# Shaping a minibinder against the antiterminator LoaP

The target is LoaP, a bacterial antiterminator, which helps RNA polymerase read through termination signals.

Target sequence: MWYVVQTVGGQEKHVLDLINKLVDEELIQESFIPQYEVKKRIQGVWKMRTEVLLPGYIFVITDHPGKLREALRSVPKFTRLLGNNDVFTPLDDQEAAFINAFTQPGHRVVEFSNGVMEGDEIVILNGPLMNQTGLIKKLDRHKRLAYLEMEILGRMKTIKVGLEIVRKKP

Starting binder, 74 residues long: SQYAAVRRIFREAPGDLALVTIRSNRLLDRLENRAARYLRQGDARRYARAQADFNEAYDSYIYFEARQLRELAQ

Structure prediction before any mutation:
């Protein structure tokens, strides 16, 4: 089952490291912080970077959410295992499938996509946005970003993923 | 100045993130196309000036967007 641990944005790696120290590794199938690839313009040069896809969200795949909850009590940072009325609510299959559509176990990074504009339509040439252009709500061509929306445990999230619209040669 | 042009974009559409994105990208497209024309013409001086204008506009766009986002989060 997929569970979400919420923390303060910027503390994700520290909290993830503590979870892995405090919970027996055999009880956790996978724990990760999803990231995305993006190009950043630094002193006129475009460089590839990775950034956190969902700030403040850590994903833990486990059948032992109670053990996870107990471990979180020992973390000296704000943490909350997302749930409802003391019931830990896992992601549903559709929510987990969204993350798995763009990432894979051991590589939870939404890789950079390249596309072209054909008229008013985006055509993806390569990358994880292939066949997923209907999910794109907004573009920022000069930041090399596409904006998507997803719902996680009843919360609407806007996420950013890397997309460059390449120019066709005249 | 390109700083002033971008500041005007943000002042004329306060809190409208979509509109400032569209207008800022339009400005950046114009400056990029200008640089491309000078490059094709082999005009190194005007190409360098056009690149400097683009850099100023881009940095201003990133600055004013970050400022606006901080204000909206408050």
């Amino acid at each position: 089952m997929w569970y979400v641990v919420q923390t303060v944005g910027g503390q994700e790696k520290h909290v993830l490291d503590l979870i892995n120290k405090l919970v027996d590794e055999e009880l956790i199938q996978e724990s990760f912080i999803p990231q995305y690839e993006v190009k950043k313009r630094i002193q006129g040069v475009w460089k590839m970077r990775t950034e956190v896809l969902l700030p403040g969200y850590i994903f833990v795949i486990t059948d032992h959410p109670g053990k996870l909850r107990e471990a979180l009590r020992s973390v000296p940072k704000f943490t909350r295992l997302l749930g409802n009325n003391d019931v830990f609510t896992p992601l549903d299959d559709q929510e987990a499938a969204f993350i798995n559509a763009f990432t894979q176990p051991g590589h939870r990074v939404v890789e950079f996509s390249n596309g072209v504009m054909e008229g008013d339509e985006i055509v993806i040439l390569n990358g994880p946005l292939m066949n997923q252009t209907g999910l794109i709500k907004k573009l920022d061509r000069h930041k090399r970003l596409a904006y998507l929306e997803m719902e996680i445990l009843g919360r609407m999230k806007t996420i950013k993923v890397g997309l460059e619209i390449v120019r066709k040669k005249p | 100045s390109q700083y002033a042009a971008v500041r005007r974009i943000f002042r004329e559409a306060p809190g409208d993130l979509a509109l400032v994105t569209i207008r800022s990208n339009r400005l950046l497209d114009r400056l990029e196309n200008r640089a491309a024309r000078y490059l094709r013409q082999g005009d190194a001086r005007r190409y360098a000036r056009a690149q400097a204008d683009f850099n100023e506009a881009y940095d201003s766009y990133i600055y004013f967007e970050a400022r606006q986002l901080r204000e909206l989060a408050q």

The site on LoaP combines the strand residues R41, W46 and D140 with the helical residues R141, H142 and K143. The binder faces it with its second and third helices. All structures and effects on binding described here are computed, reflecting how a structure prediction model judges the interface, and none is measured. Each step makes one mutation in the binder and is compared with the best design so far.

## Step 1: T21->N

Q: What happens when T21, in the binder's second helix, becomes asparagine?

A: The variant is predicted to bind more weakly, so T21 stays. Threonine rests against the target's D140, whereas the asparagine variant cannot be placed with confidence. The compact, branched side chain may fit better, though there are no reliable new contacts to confirm this.

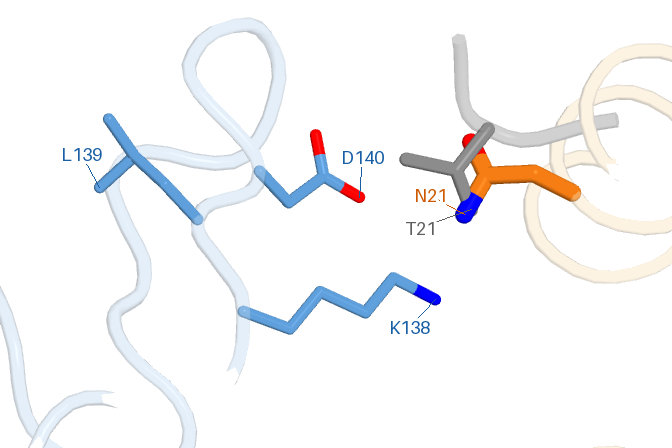
T21->N beside target K138, L139 and D140, with the old side chain in gray, the new one in orange and target residues in blue. In every panel, a dashed line is a polar contact in that particular model; the text goes by what most predictions agree on, which may be fewer bonds.

## Step 2: F54->Y

Q: Does it matter if F54, in the third helix, gains a hydroxyl?

A: It does: tyrosine comes out ahead in the prediction and is carried forward. Phenylalanine lies against the target's H142, and tyrosine keeps that contact while adding a hydrogen bond to it. The new bond plausibly outweighs losses elsewhere, as binder T21 leaves target D140 and binder N25 loses its hydrogen bonds to D140 and the H142 backbone.

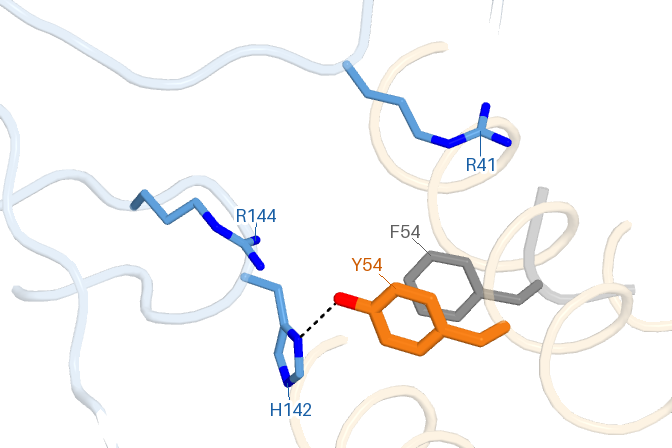
F54->Y with target R41, H142 and R144.

## Step 3: D29->A

Q: Suppose D29, in the second helix, is trimmed to alanine. What follows?

A: Predicted binding becomes far weaker, and D29 is kept. Aspartate forms a salt bridge with the target's R141 and a hydrogen bond with its H142. A methyl group can do neither, which probably explains why the variant has no dependable placement.

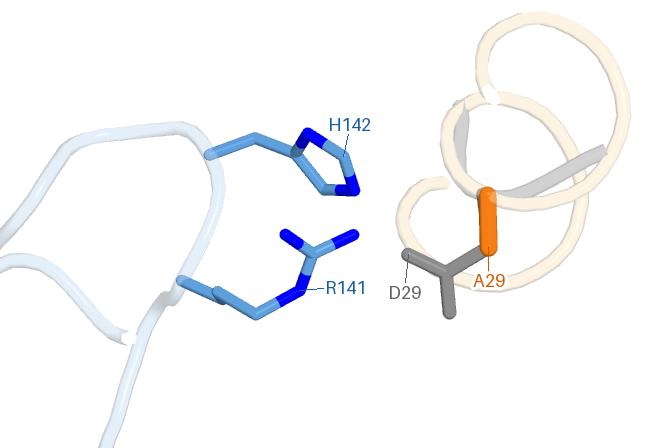
D29->A, laid onto the earlier design's pose, with target R141 and H142.

## Step 4: N55->E

Q: How does glutamate fare in place of N55, in the third helix?

A: It falls far behind in the prediction and is dropped. Asparagine lies against the target's R41 and hydrogen-bonds to it. An acid might seem a natural partner for arginine, yet the modelled arrangement becomes uncertain. The extra length may be the trouble, but the contacts cannot settle that.

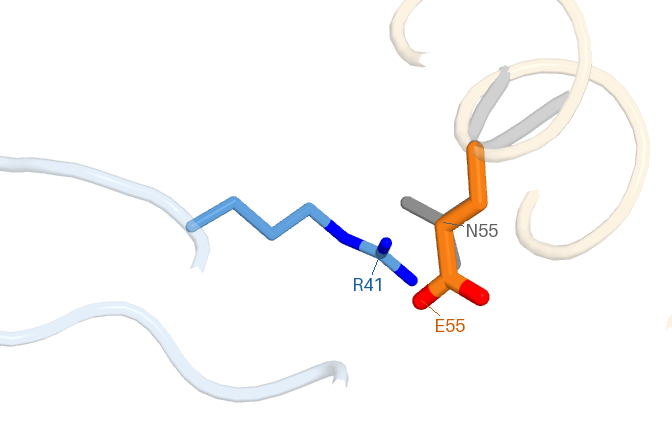
N55->E, overlaid on the earlier design's pose, next to target R41.

## Step 5: I62->E

Q: And what does glutamate do further along that helix, in place of I62?

A: This variant is predicted to bind more tightly and becomes the best design so far. Isoleucine touches the target's K143, while glutamate has no lasting partner, so its own contacts do not explain the gain. Elsewhere, binder N25 regains its hydrogen bond to target D140, and binder E32 and N33 reach target R167. Added negative charge may suit this largely basic surface.

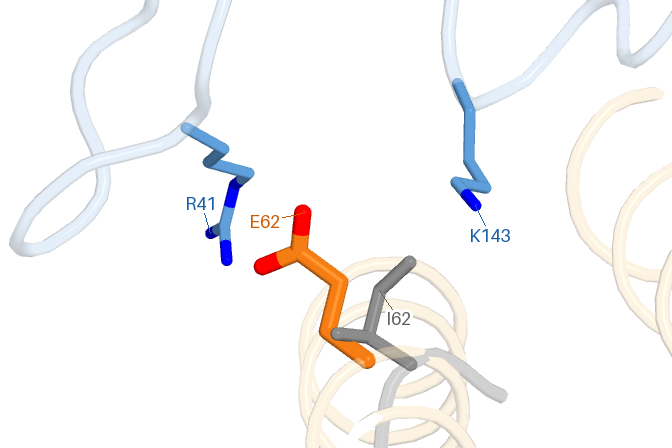
I62->E with target R41 and K143.

## Step 6: L28->F

Q: What comes of exchanging L28, in the second helix, for phenylalanine?

A: The mutation is predicted to weaken binding greatly, so leucine remains. L28 nestles against the target's H142, but with phenylalanine no trustworthy pose emerges. Several binder side chains surround that histidine, and a larger, rigid ring may crowd them.

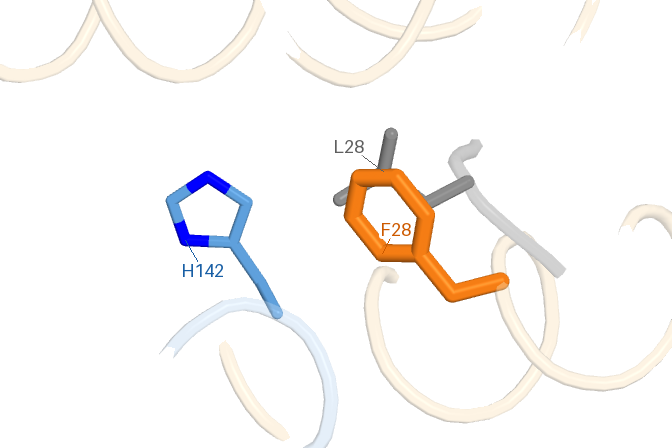
L28->F beside target H142.

## Step 7: I22->A

Q: What if I22, also in the second helix, shrinks to alanine?

A: The prediction is essentially level, and I22 is retained. Neither side chain holds a steady contact with LoaP. The salt bridge from binder E32 to target R167 disappears, which suggests that it contributes little.

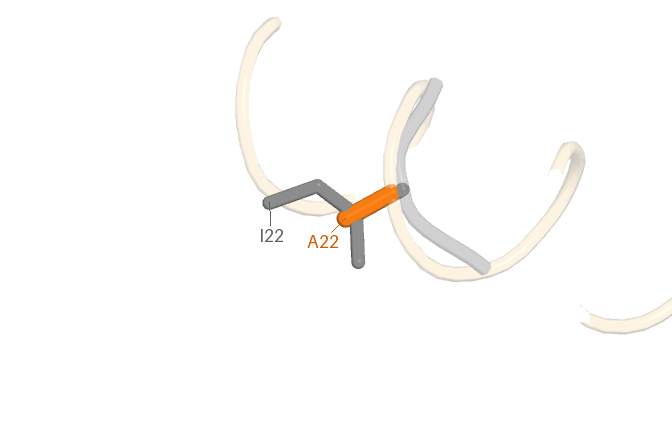
I22->A, with no target residue near enough to be drawn.

## Step 8: N55->D

Q: Back at position 55, how does aspartate compare with asparagine?

A: The two come out about even in the prediction, so N55 stays. Aspartate still lies against the target's R41 and trades the hydrogen bond for a salt bridge. Since the charge is tolerated here, glutamate's poor showing more likely reflects its length.

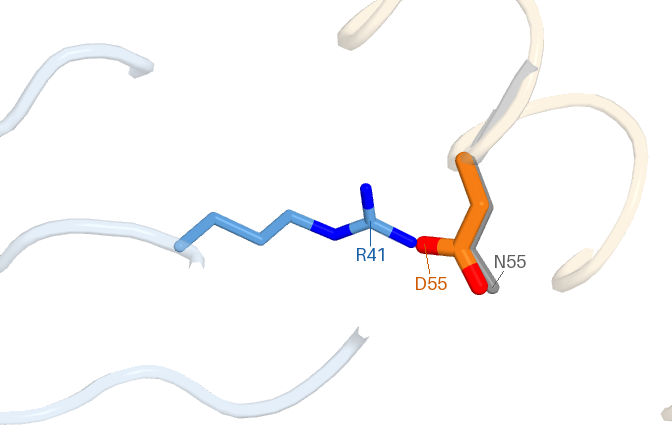
N55->D beside target R41.

## Step 9: Y58->H

Q: What is the effect of histidine in place of Y58, in the third helix?

A: The variant is predicted to bind far more weakly and is set aside. Tyrosine spans the target's R41, W46, H142 and K143. Histidine hydrogen-bonds to the H142 backbone but no longer reaches K143, and the binder's links to target R167 also vanish. The larger ring seems to provide coverage that a new hydrogen bond cannot replace.

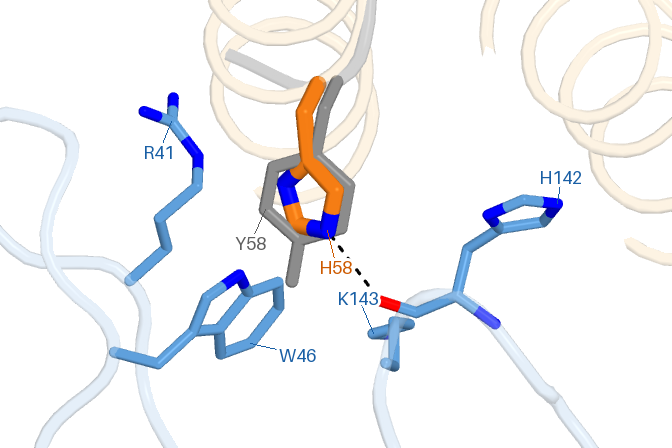
Y58->H among target R41, W46, H142 and K143.

## Step 10: Y61->I

Q: One helical turn further on, how does isoleucine do in place of Y61?

A: It comes out far behind in the prediction, and Y61 stays. Tyrosine hydrogen-bonds to the target's D140 and leans on K143, while isoleucine makes no sustained contact. The loss appears to spread: binder N25 lets go of target D140, and binder Y58 of target H142 and K143.

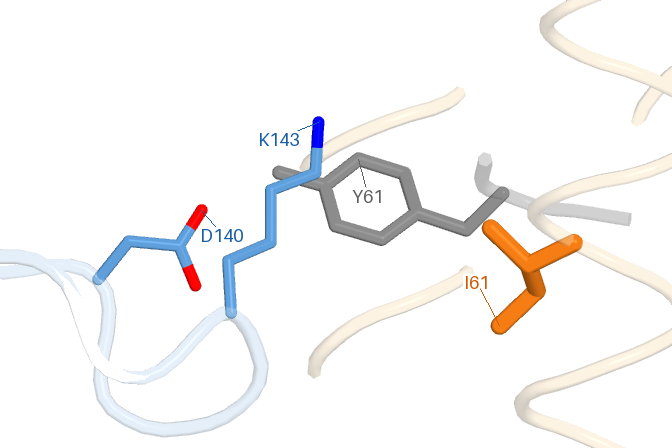
Y61->I with target D140 and K143.

## Step 11: R30->P

Q: What happens when proline replaces R30, in the second helix?

A: Weaker binding is predicted, so arginine is kept. Neither residue steadily touches LoaP, and the variant even gains contacts elsewhere, so the contacts do not explain the result. Proline lacks the backbone NH that a helix uses for hydrogen bonding, and it may distort the helix right beside the binder's D29.

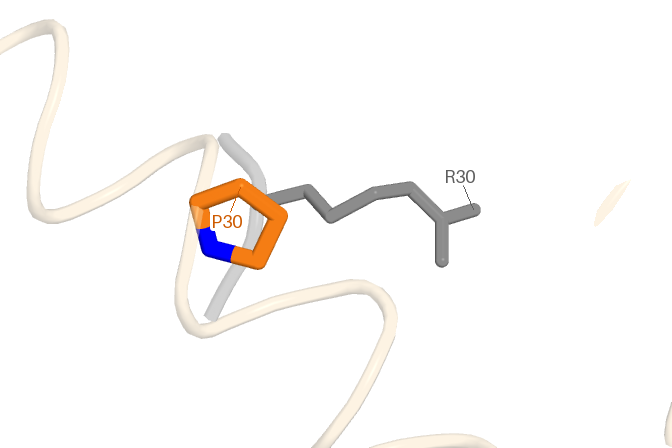
R30->P, with no target residue close enough to show.

## Step 12: N25->Q

Q: Glutamine is asparagine with one more methylene. What does it do at position 25, in the second helix?

A: It is predicted to weaken binding and is not adopted. Asparagine hydrogen-bonds to the target's D140 and sits against H142, whereas glutamine keeps only the H142 contact. Binder Y61 also loses its bond to D140, suggesting that the longer side chain upsets the geometry around that acid.

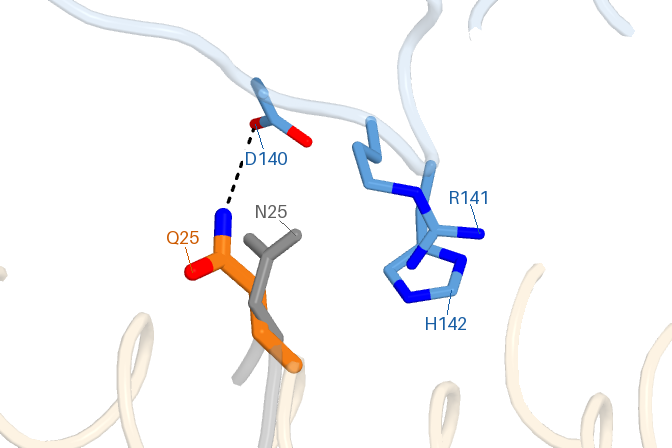
N25->Q with target D140, R141 and H142.

## Step 13: D59->N

Q: What if D59, in the third helix, becomes its neutral counterpart, asparagine?

A: The variant trails in the prediction, and D59 remains. Aspartate forms a salt bridge with the target's R41, which asparagine only grazes. Because the two side chains are nearly the same size, charge is the likely difference.

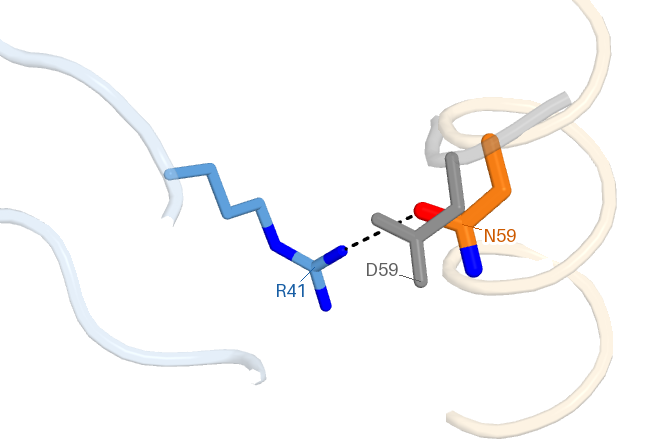
D59->N beside target R41.

## Step 14: N25->T

Q: How does a short, branched threonine fare at position 25?

A: It is predicted to bind more weakly, leaving N25 in place. Threonine loses the hydrogen bond to the target's D140 and merely brushes H142, and binder Y61 again loses its bond to D140. Taken with glutamine, this suggests that asparagine offers a particular combination of reach and polar group.

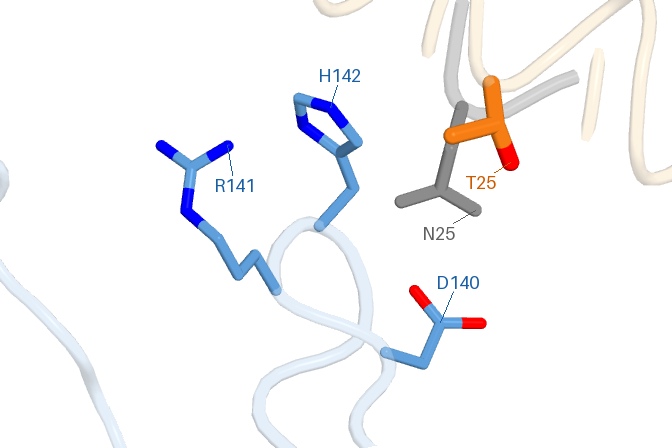
N25->T with target D140, R141 and H142.

## Step 15: A18->D

Q: What follows when A18, early in the second helix, becomes aspartate?

A: The mutation is predicted to strengthen binding and is carried forward. Alanine has no regular partner on LoaP, while aspartate forms a salt bridge with the target's K138. Binder T21 now hydrogen-bonds to K138 and rests on target D140, and binder N25 bonds to the backbone of target R141. The new charge pair may anchor this end of the helix.

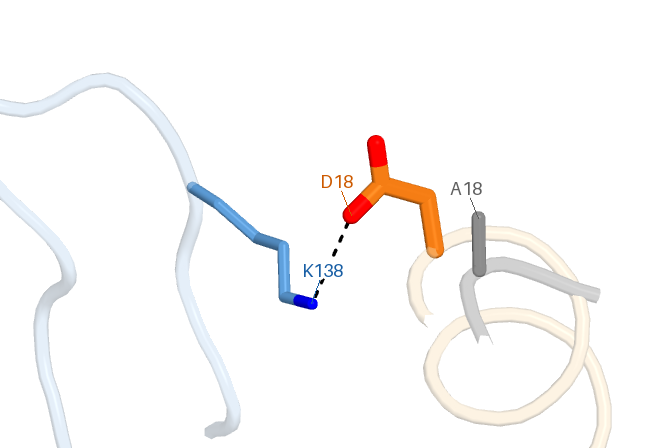
A18->D beside target K138.

## Step 16: Y61->F

Q: Does it matter if Y61 keeps its ring but loses its hydroxyl?

A: Phenylalanine comes out far behind in the prediction, so tyrosine stays. The hydrogen bond and packing with the target's D140 are gone, and the ring scarcely meets K143. Binder D18 and T21 also lose hold of target K138. Isoleucine and phenylalanine both lack the hydroxyl, which points to its bond with D140 as central to this position.

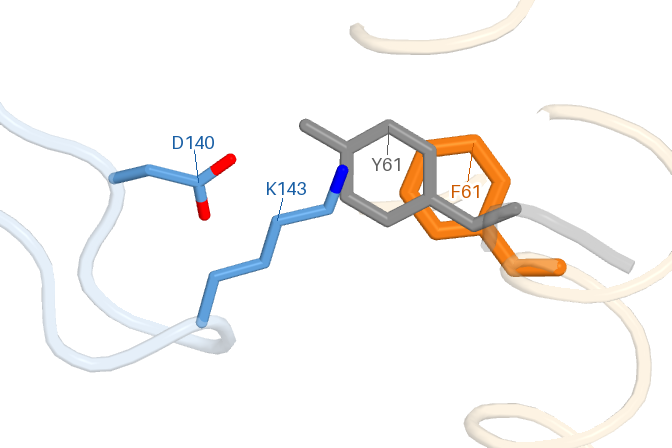
Y61->F with target D140 and K143.

## The resulting design: A18->D + F54->Y + I62->E

The best design overall carries A18->D + F54->Y + I62->E. It is predicted to bind far more tightly than the starting design, and its interface is modelled with confidence.

Final sequence: SQYAAVRRIFREAPGDLDLVTIRSNRLLDRLENRAARYLRQGDARRYARAQADYNEAYDSYEYFEARQLRELAQ

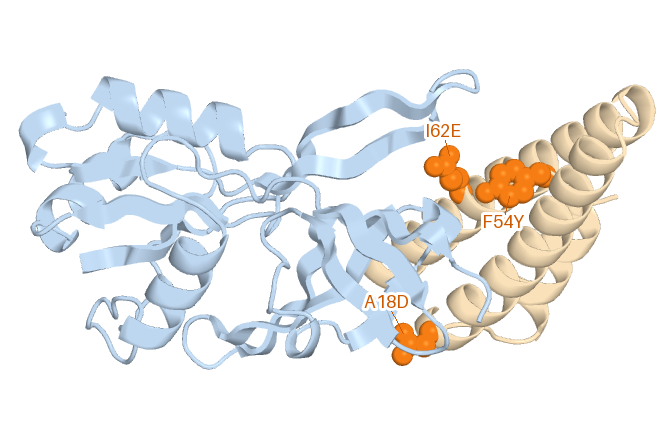
The whole final complex, with LoaP in pale blue, the binder in pale orange and the side chains of A18->D + F54->Y + I62->E as orange spheres.

## What LoaP wants from a binder

The predictions favor a binder that closely surrounds the target's H142 and supplies hydrogen bonds to its D140. Around H142, that means binder leucine at 28, aspartate at 29 and tyrosine at 54, with another tyrosine at 58 stretching across to target R41, W46 and K143. For D140, it means asparagine at 25 and tyrosine at 61, supported by threonine at 21.

They also favor well-placed acids facing the basic residues around this core. Binder D18 pairs with target K138, D29 and E32 with target R141, D59 with target R41, and E65 with target K143, although no step tests E32 or E65. Glutamate is preferred to isoleucine at 62 even without a fixed partner, while position 55 accepts a short asparagine or aspartate about equally.

The changes to avoid, by these predictions, are lengthening the binder's side chain at 25 or 55, putting threonine at 25, enlarging 28, shrinking the ring at 58, removing the hydroxyl at 61, neutralizing 29 or 59, and placing proline within the second helix.